The target is the ribonuclease VapC from Acidobacteriaceae: MGARYLLDTNTFSYIATGISPAARAEFQRLLHDPAAEVCISSITEAEVRYGMAKRALGPTRTRAIESLLLTVDILPWDSSAASVYGKARVAIEALGITVAAMDMLIGAHAASVGAVLVTRDSIFESIGTMLHLTATANWATDLP

The starting design is a 67-residue minibinder: DDDDIYEFIIEVLYFLFQILVKLVSELGRVGRSGDGDKDDRRRRIPKLIRKIAKTREKVIRLIRALV

Backbone model:
């Protein structure tokens, strides 16, 4: 049985920059596992591309990050994610919990595709049940 | 730092290639395990083929991007 891992934007960034060797090690381990799939939302791809453009990276760094994007499955944020998002947002608001818009979108996407959400953001300990997340994992265990 | 990310990407390419080899080997095993698992083979073989094709595409695209 395979598992699908959907990385949030920060985790992808930790892997790209190398500031979390632990996150890189987990990424490599799961790429080496034929039963696993490592993916990101198209929302995360948009944020990565925004970050590259904003920082005006040189062609070498830009090509390297684009190569890293080729190593993961990029899943479109679609109607299935939107259905999860709408229901979860109502439930989360009823509890008075404030969640960043990007966290809501990415969390709903992970839930809609049955993926383990890879994040170090503790907000998902509070809202994971309302999103019906399969599970969460933190690969960046070596960051303060 | 730019050298670091390129070295990392080359390692990732190596791991994707190793996965491709493992998937092809698994497809061969499933194809040979005949009589008792007919319905299981019917489900697993298309999934394996799809995953092999996807992994091969990643390897090819990554090689082209690095050259």
């Amino acid at each position: 049985m395979g598992a699908r891992y959907l990385l949030d934007t920060n985790t992808f960034s930790y892997i790209a920059t190398g500031i979390s060797p632990a996150a890189r090690a987990e990424f490599q381990r799961l790429l080496h596992d034929p039963a696993a799939e490592v993916c990101i939302s198209s929302i995360t791809e948009a944020e990565v591309r925004y970050g590259m453009a904003k920082r005006a990276l040189g062609p070498t760094r830009t090509r390297a990050i684009e190569s890293l994007l080729l190593t993961v499955d990029i899943l479109p944020w679609d109607s299935s994610a939107a259905s999860v998002y709408g229901k979860a947002r109502v439930a989360i608001e009823a509890l008075g919990i404030t969640v960043a818009a990007m966290d809501m979108l990415i969390g709903a996407h992970a839930a809609s595709v049955g993926a383990v959400l890879v994040t170090r953001d503790s907000i998902f300990e509070s809202i994971g049940t309302m999103l019906h997340l399969t599970a969460t994992a933190n690969w960046a265990t070596d960051l303060p | 730092d730019d050298d670091d990310i390129y070295e990392f990407i080359i390692e990732v390419l190596y791991f994707l290639f190793q996965i491709l080899v493992k998937l092809v080997s698994e497809l061969g095993r499933v194809g040979r395990s005949g009589d008792g698992d007919k319905d299981d083979r019917r489900r697993r073989i298309p999934k394996l083929i799809r995953k092999i094709a996807k992994t091969r595409e990643k390897v090819i695209r990554l090689i082209r991007a690095l050259v």

All structures and outcomes here are computed, so they are predictions of binding and not measurements.

How does the binder fare with I5->M, F8->M and L62->Y? I5 touches the target's A16, A64 and I65, F8 nestles among its I15, R24, F27, Q28 and L68, and L62 meets its S67, L70 and T71. The variant ranks worse than the parent, here the starting design, which stays. No reliable pose emerges, but flexible methionines may fill these sites poorly.

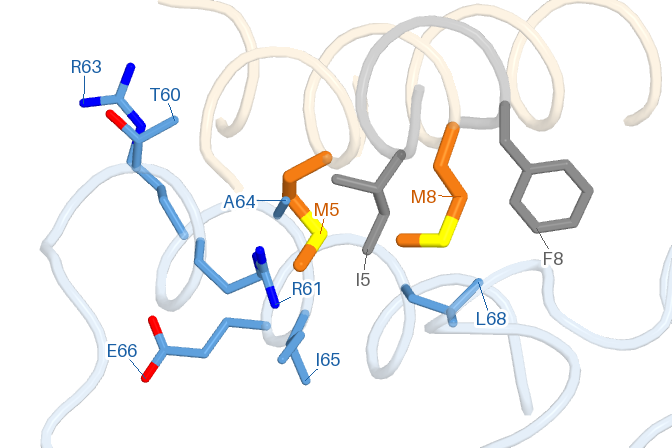
F8->M and I5->M overlaid on the parent's pose near target A64, I65 and L68, with old side chains gray, new ones orange and target residues blue. Here and below, any dashes link polar atoms that lie close in one sampled model; only those that persist from model to model count as bonds in the text.

What about D4->L and L16->Q? D4 forms a salt bridge with the target's R24, and L16 grazes its L31. This ranks worse and is dropped. The pose is uncertain, though leucine cannot keep the salt bridge and glutamine may weaken the binder's hydrophobic packing.

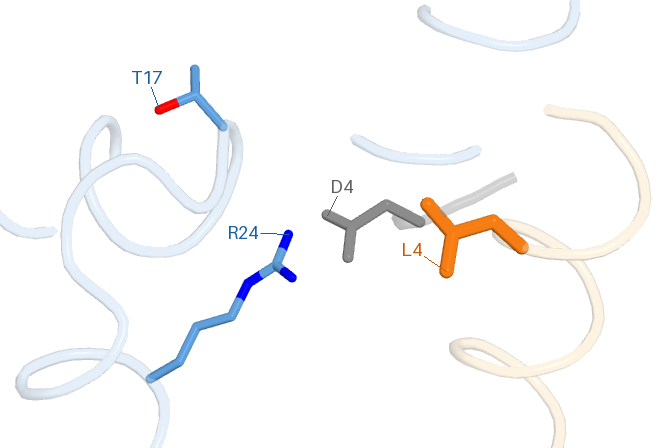
D4->L beside target T17 and R24.

What follows from I19->L, K58->P and A65->L? I19 contacts the target's L31, H32 and P34, K58 lies on its T71 and pairs with its D73, and A65 brushes its R63, S67 and L70. The parent stays, as the variant ranks worse and has no dependable pose. Proline is the likeliest cause, since it removes a charge and tends to disrupt helices.

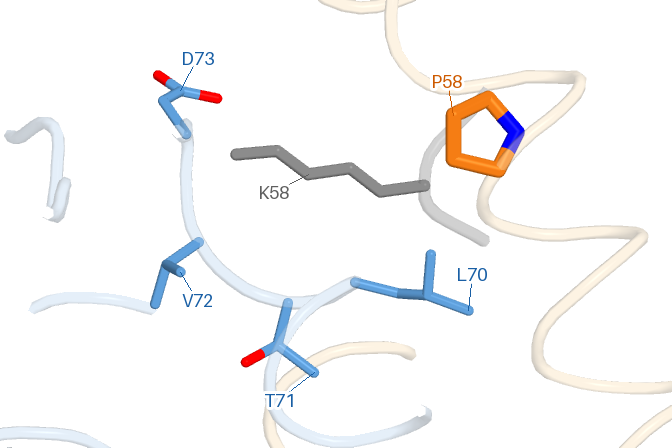
K58->P overlaid on the parent's pose near target T71 and D73.

Suppose the edits are F8->V, K51->R and K58->R? F8 occupies the pocket by the target's F27, K51 touches its P34 and hydrogen-bonds to its A36 backbone, and K58 pairs with its D73. The variant ranks worse, cannot be placed reliably and is discarded. The arginines preserve charge, so suspicion falls on valine being too small for the pocket.

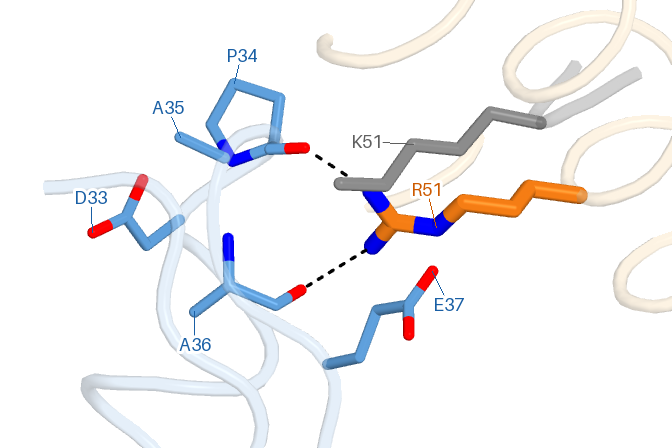
K51->R near target P34 and A36.

How do R61->A and A65->F compare? R61 rests on the target's L70, which A65 only skims. The ranking is about the same, and the parent is kept. A61 still reaches L70, while F65 settles against the target's R63 and S67. Either both edits matter little or their effects cancel.

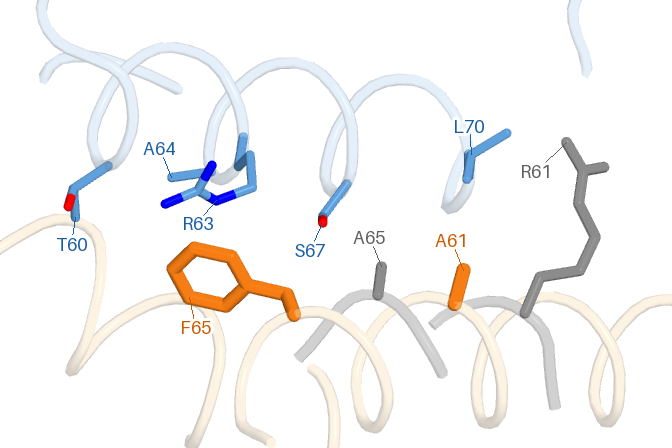
A65->F and R61->A near target R63, S67 and L70.

What happens with Y6->E, F8->K and K51->R? Y6 covers the target's T60 and A64, F8 sits in its F27 pocket, and K51 bonds to its A36 backbone. These edits rank worse and are abandoned. No clear pose results, but trading aromatic rings for charges probably suits these largely nonpolar sites badly.

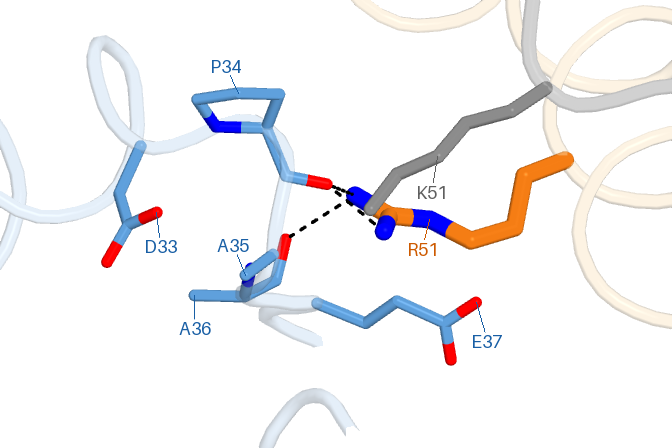
K51->R beside target P34, A35 and A36.

And D2->T, L23->I and K54->R? D2 touches the target's T60 and pairs with its R61, L23 meets its P34, and K54 pairs with its D73. Again the variant ranks worse and the parent remains. Threonine cannot form the salt bridge, but with no trustworthy pose the cause is unresolved.

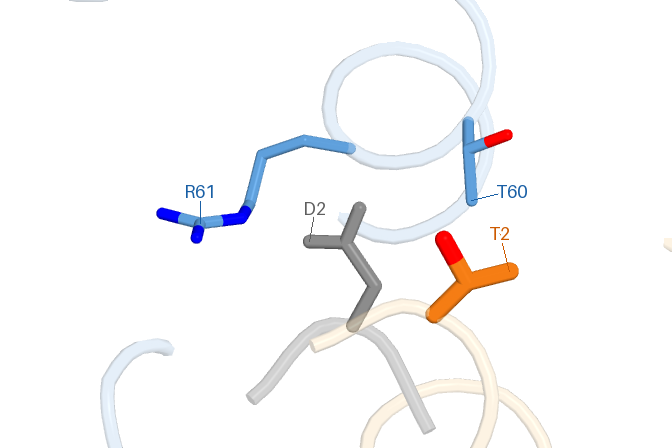
D2->T overlaid on the parent's pose near target T60 and R61.

Where do D2->E, F8->E, K22->L and K58->L lead? D2 pairs with the target's R61, F8 fills its F27 pocket, K22 hydrogen-bonds to its H32, and K58 pairs with its D73. The variant ranks worse and is set aside without a settled pose. Burying an acid is probably costly, and leucines cannot make the lysines' polar bonds.

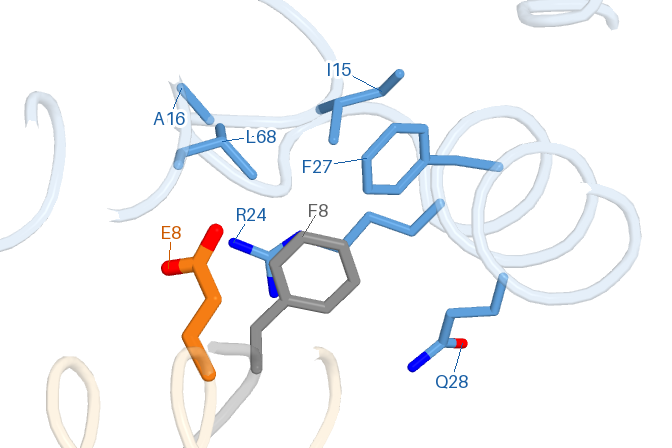
F8->E overlaid on the parent's pose among target I15, R24, F27 and L68.

What of F8->W with I19->L? F8 contacts the target's I15, R24, F27, Q28 and L68, and I19 its L31, H32 and P34. This variant ranks better and becomes the parent. W8 keeps those neighbors except L68, and L19 keeps H32 and P34. The binder's D2 and K22 gain hydrogen bonds to the target's T60 and H32 backbone, while its D2 and D4 lose their salt bridges. The broader ring may fill the pocket more fully, though neither edit is tested alone.

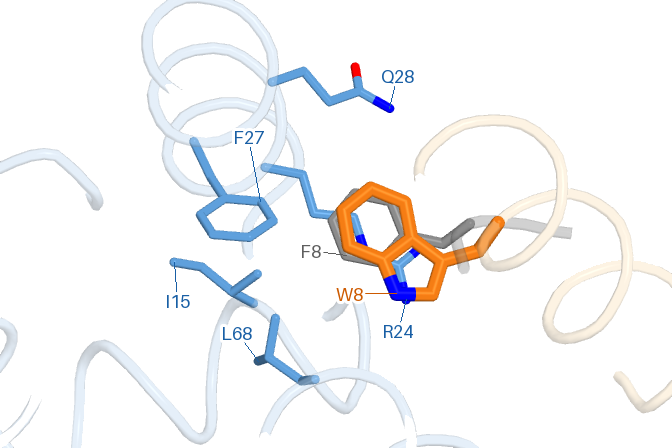
F8->W among target I15, R24, F27 and Q28.

How does this parent take I5->F, V12->L and A65->L? I5 now touches the target's T60 and A64, V12 its L31 and T71, and A65 just reaches its L70. The result ranks better, and all three edits carry forward. F5 lies against the target's R63 and A64, L12 against its S67, and L65 across its E66, S67 and L70. W8 gains a hydrogen bond to S67 but leaves Q28. Larger nonpolar side chains plausibly cover this target helix more completely.

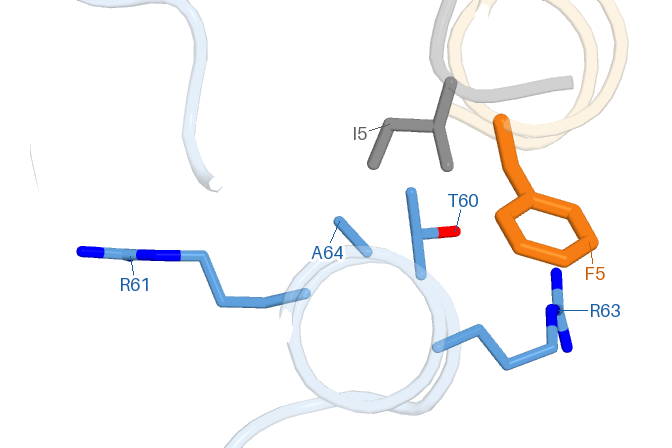
I5->F near target T60, R63 and A64.

What comes of L12->K, F15->W, Q18->L and K22->N? L12 meets the target's S67, F15 spans its Q28, L31 and H32, Q18 touches its H32, and K22 bonds to its H32 backbone and touches P34. The variant ranks far worse, so the parent holds. No credible pose is found. A charge amid the interface, an oversized ring or the shorter reach of asparagine could each contribute.

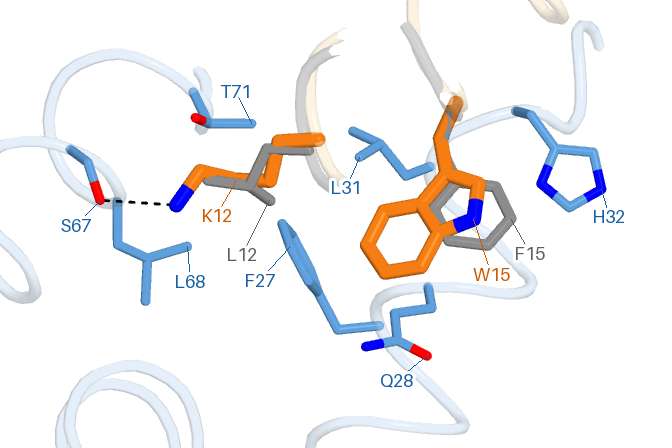
L12->K and F15->W near target Q28, L31, H32 and S67.

How about L12->F, Q18->I and K47->D? L12, Q18 and K47 touch the target's S67, H32 and M1, respectively. The variant ranks worse and is not kept. F12 reaches the target's F27, S67, L68 and T71, and I18 stays on its H32, but D47 has no lasting contact and the binder's K51 loses its bond to the A36 backbone. Those losses may outweigh the added packing.

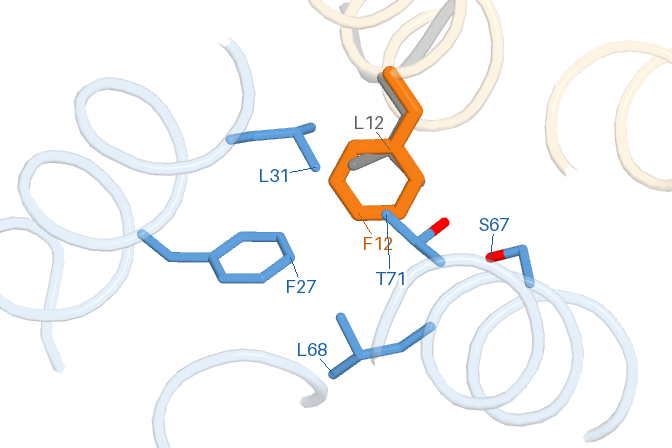
L12->F among target F27, S67, L68 and T71.

What if the edits are D2->E, L12->N and Q18->I? D2 hydrogen-bonds to the target's T60, L12 rests on its S67, and Q18 on its H32. Ranking better, this variant takes over as parent. E2 and I18 keep the same partners, while N12 hydrogen-bonds to the target's Q28 and touches its L31. W8 regains Q28 and gives up its bond to S67. A compact amide that finds a polar partner is a plausible source of the gain.

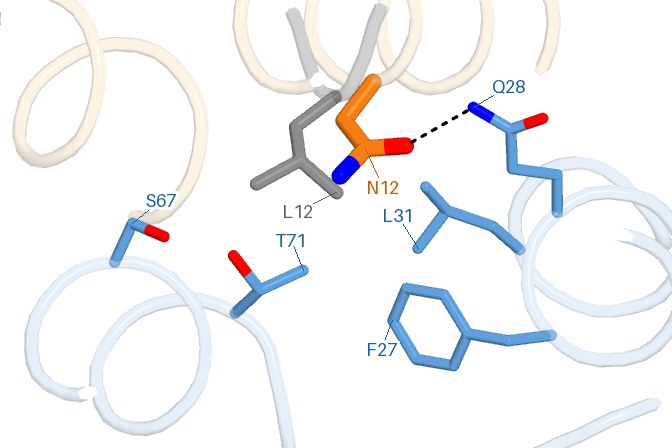
L12->N near target Q28 and L31.

What is the effect of F5->E, W8->I, F15->H and L65->T? F5 contacts the target's R63 and A64, W8 its F27 pocket, F15 its Q28, L31 and H32, and L65 its S67 and, through a backbone hydrogen bond, R63. The variant ranks far worse, leaving the parent in place. E5 gains a salt bridge to R63 and H15 a hydrogen bond to H32, but I8 retains only R24 and T65 scarcely reaches the target's L70. The new polar bonds apparently cannot repay the lost packing.

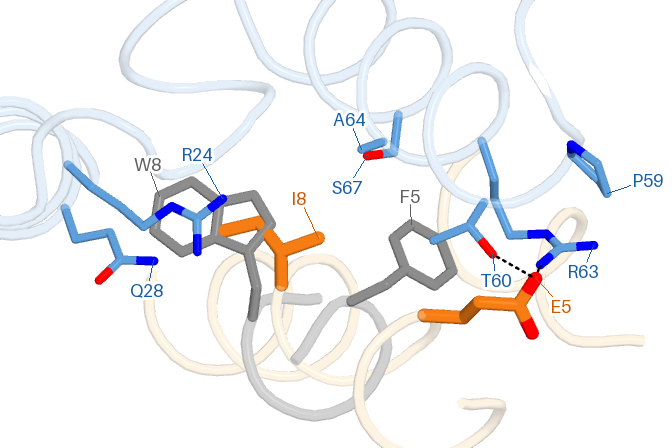
W8->I and F5->E near target R24, Q28 and R63.

How do I9->V, R32->A, R61->G and L62->N fare? I9 touches the target's S67, R61 its L70, and L62 both, while R32 has no persistent contact. The variant ranks better and replaces the parent. V9 and G61 make only glancing contact and A32 nothing steady, but N62 hydrogen-bonds to the target's S67 and T71. Matching those hydroxyls with an amide likely helps, although the edits are not separated.

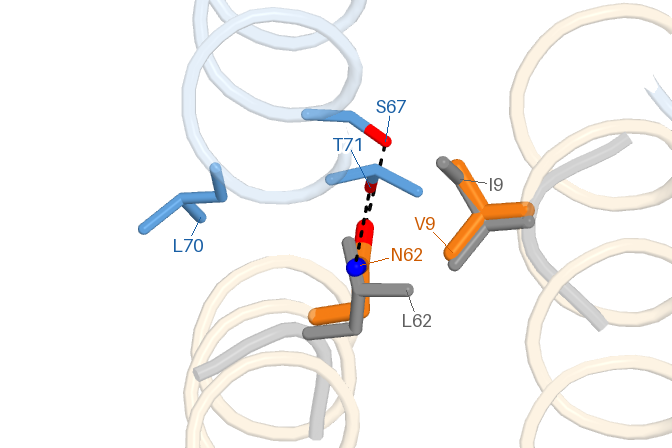
L62->N and I9->V near target S67, L70 and T71.

What results from W8->F and E11->T? W8 contacts the target's I15, R24, F27 and Q28, and E11 hydrogen-bonds to that Q28. The pair ranks far worse and is dropped. F8 keeps only I15 and R24, T11 hardly reaches Q28, and the binder's F5 and Y6 lose the target's R63 while N12 loses L31. Shortening both side chains seems to loosen the first helix more widely.

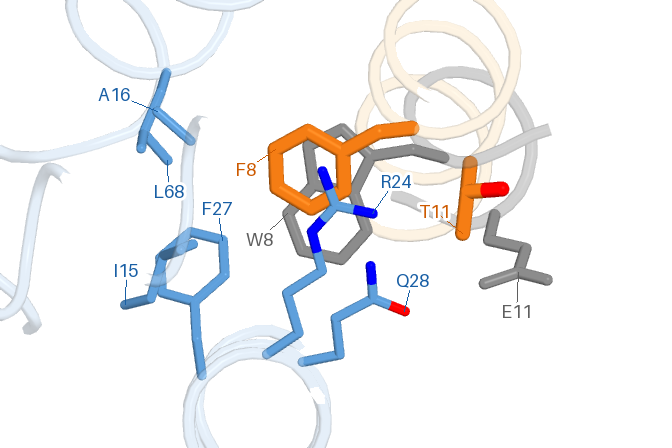
W8->F and E11->T near target I15, R24, F27 and Q28.

The best design carries D2->E, I5->F, F8->W, I9->V, V12->N, Q18->I, I19->L, R32->A, R61->G, L62->N and A65->L. It ranks far better than the start, with a confidently predicted interface: DEDDFYEWVIENLYFLFILLVKLVSELGRVGASGDGDKDDRRRRIPKLIRKIAKTREKVIGNIRLLV

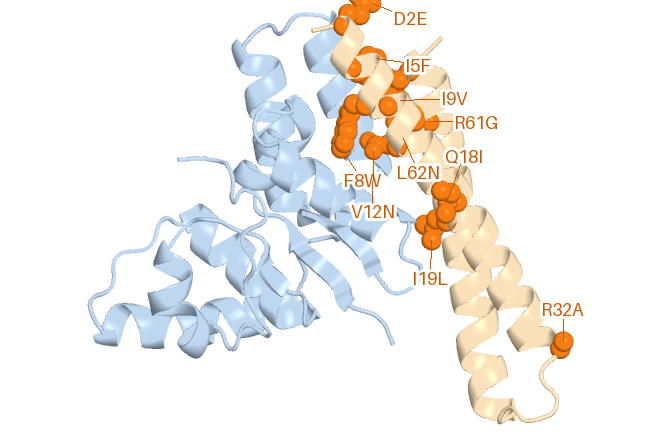
The final complex, with the target pale blue, the binder pale orange and side chains that differ from the start as orange spheres.

On the binder's first helix, the predictions favor tryptophan at position 8 against the target's I15, R24, F27 and Q28, with E11 and N12 hydrogen-bonding to Q28. They favor phenylalanine at 5 over the target's T60, R63 and A64, and nonpolar side chains at 15, 18 and 19 along its L31, H32 and P34. The binder's D4 and K22 add polar bonds to the target's R24 and H32 backbone.

On the second helix, they favor lysines at 51 for the target's P34 and A36 backbone and at 54 and 58 for its D73, asparagine at 62 for its S67 and T71, and leucine at 65 over its E66, S67 and L70. They disfavor smaller or charged residues at 8, lysine or phenylalanine at 12, proline at 58, and giving up broad packing for scattered polar bonds. Every variant combines edits, so these preferences for single positions remain inferences.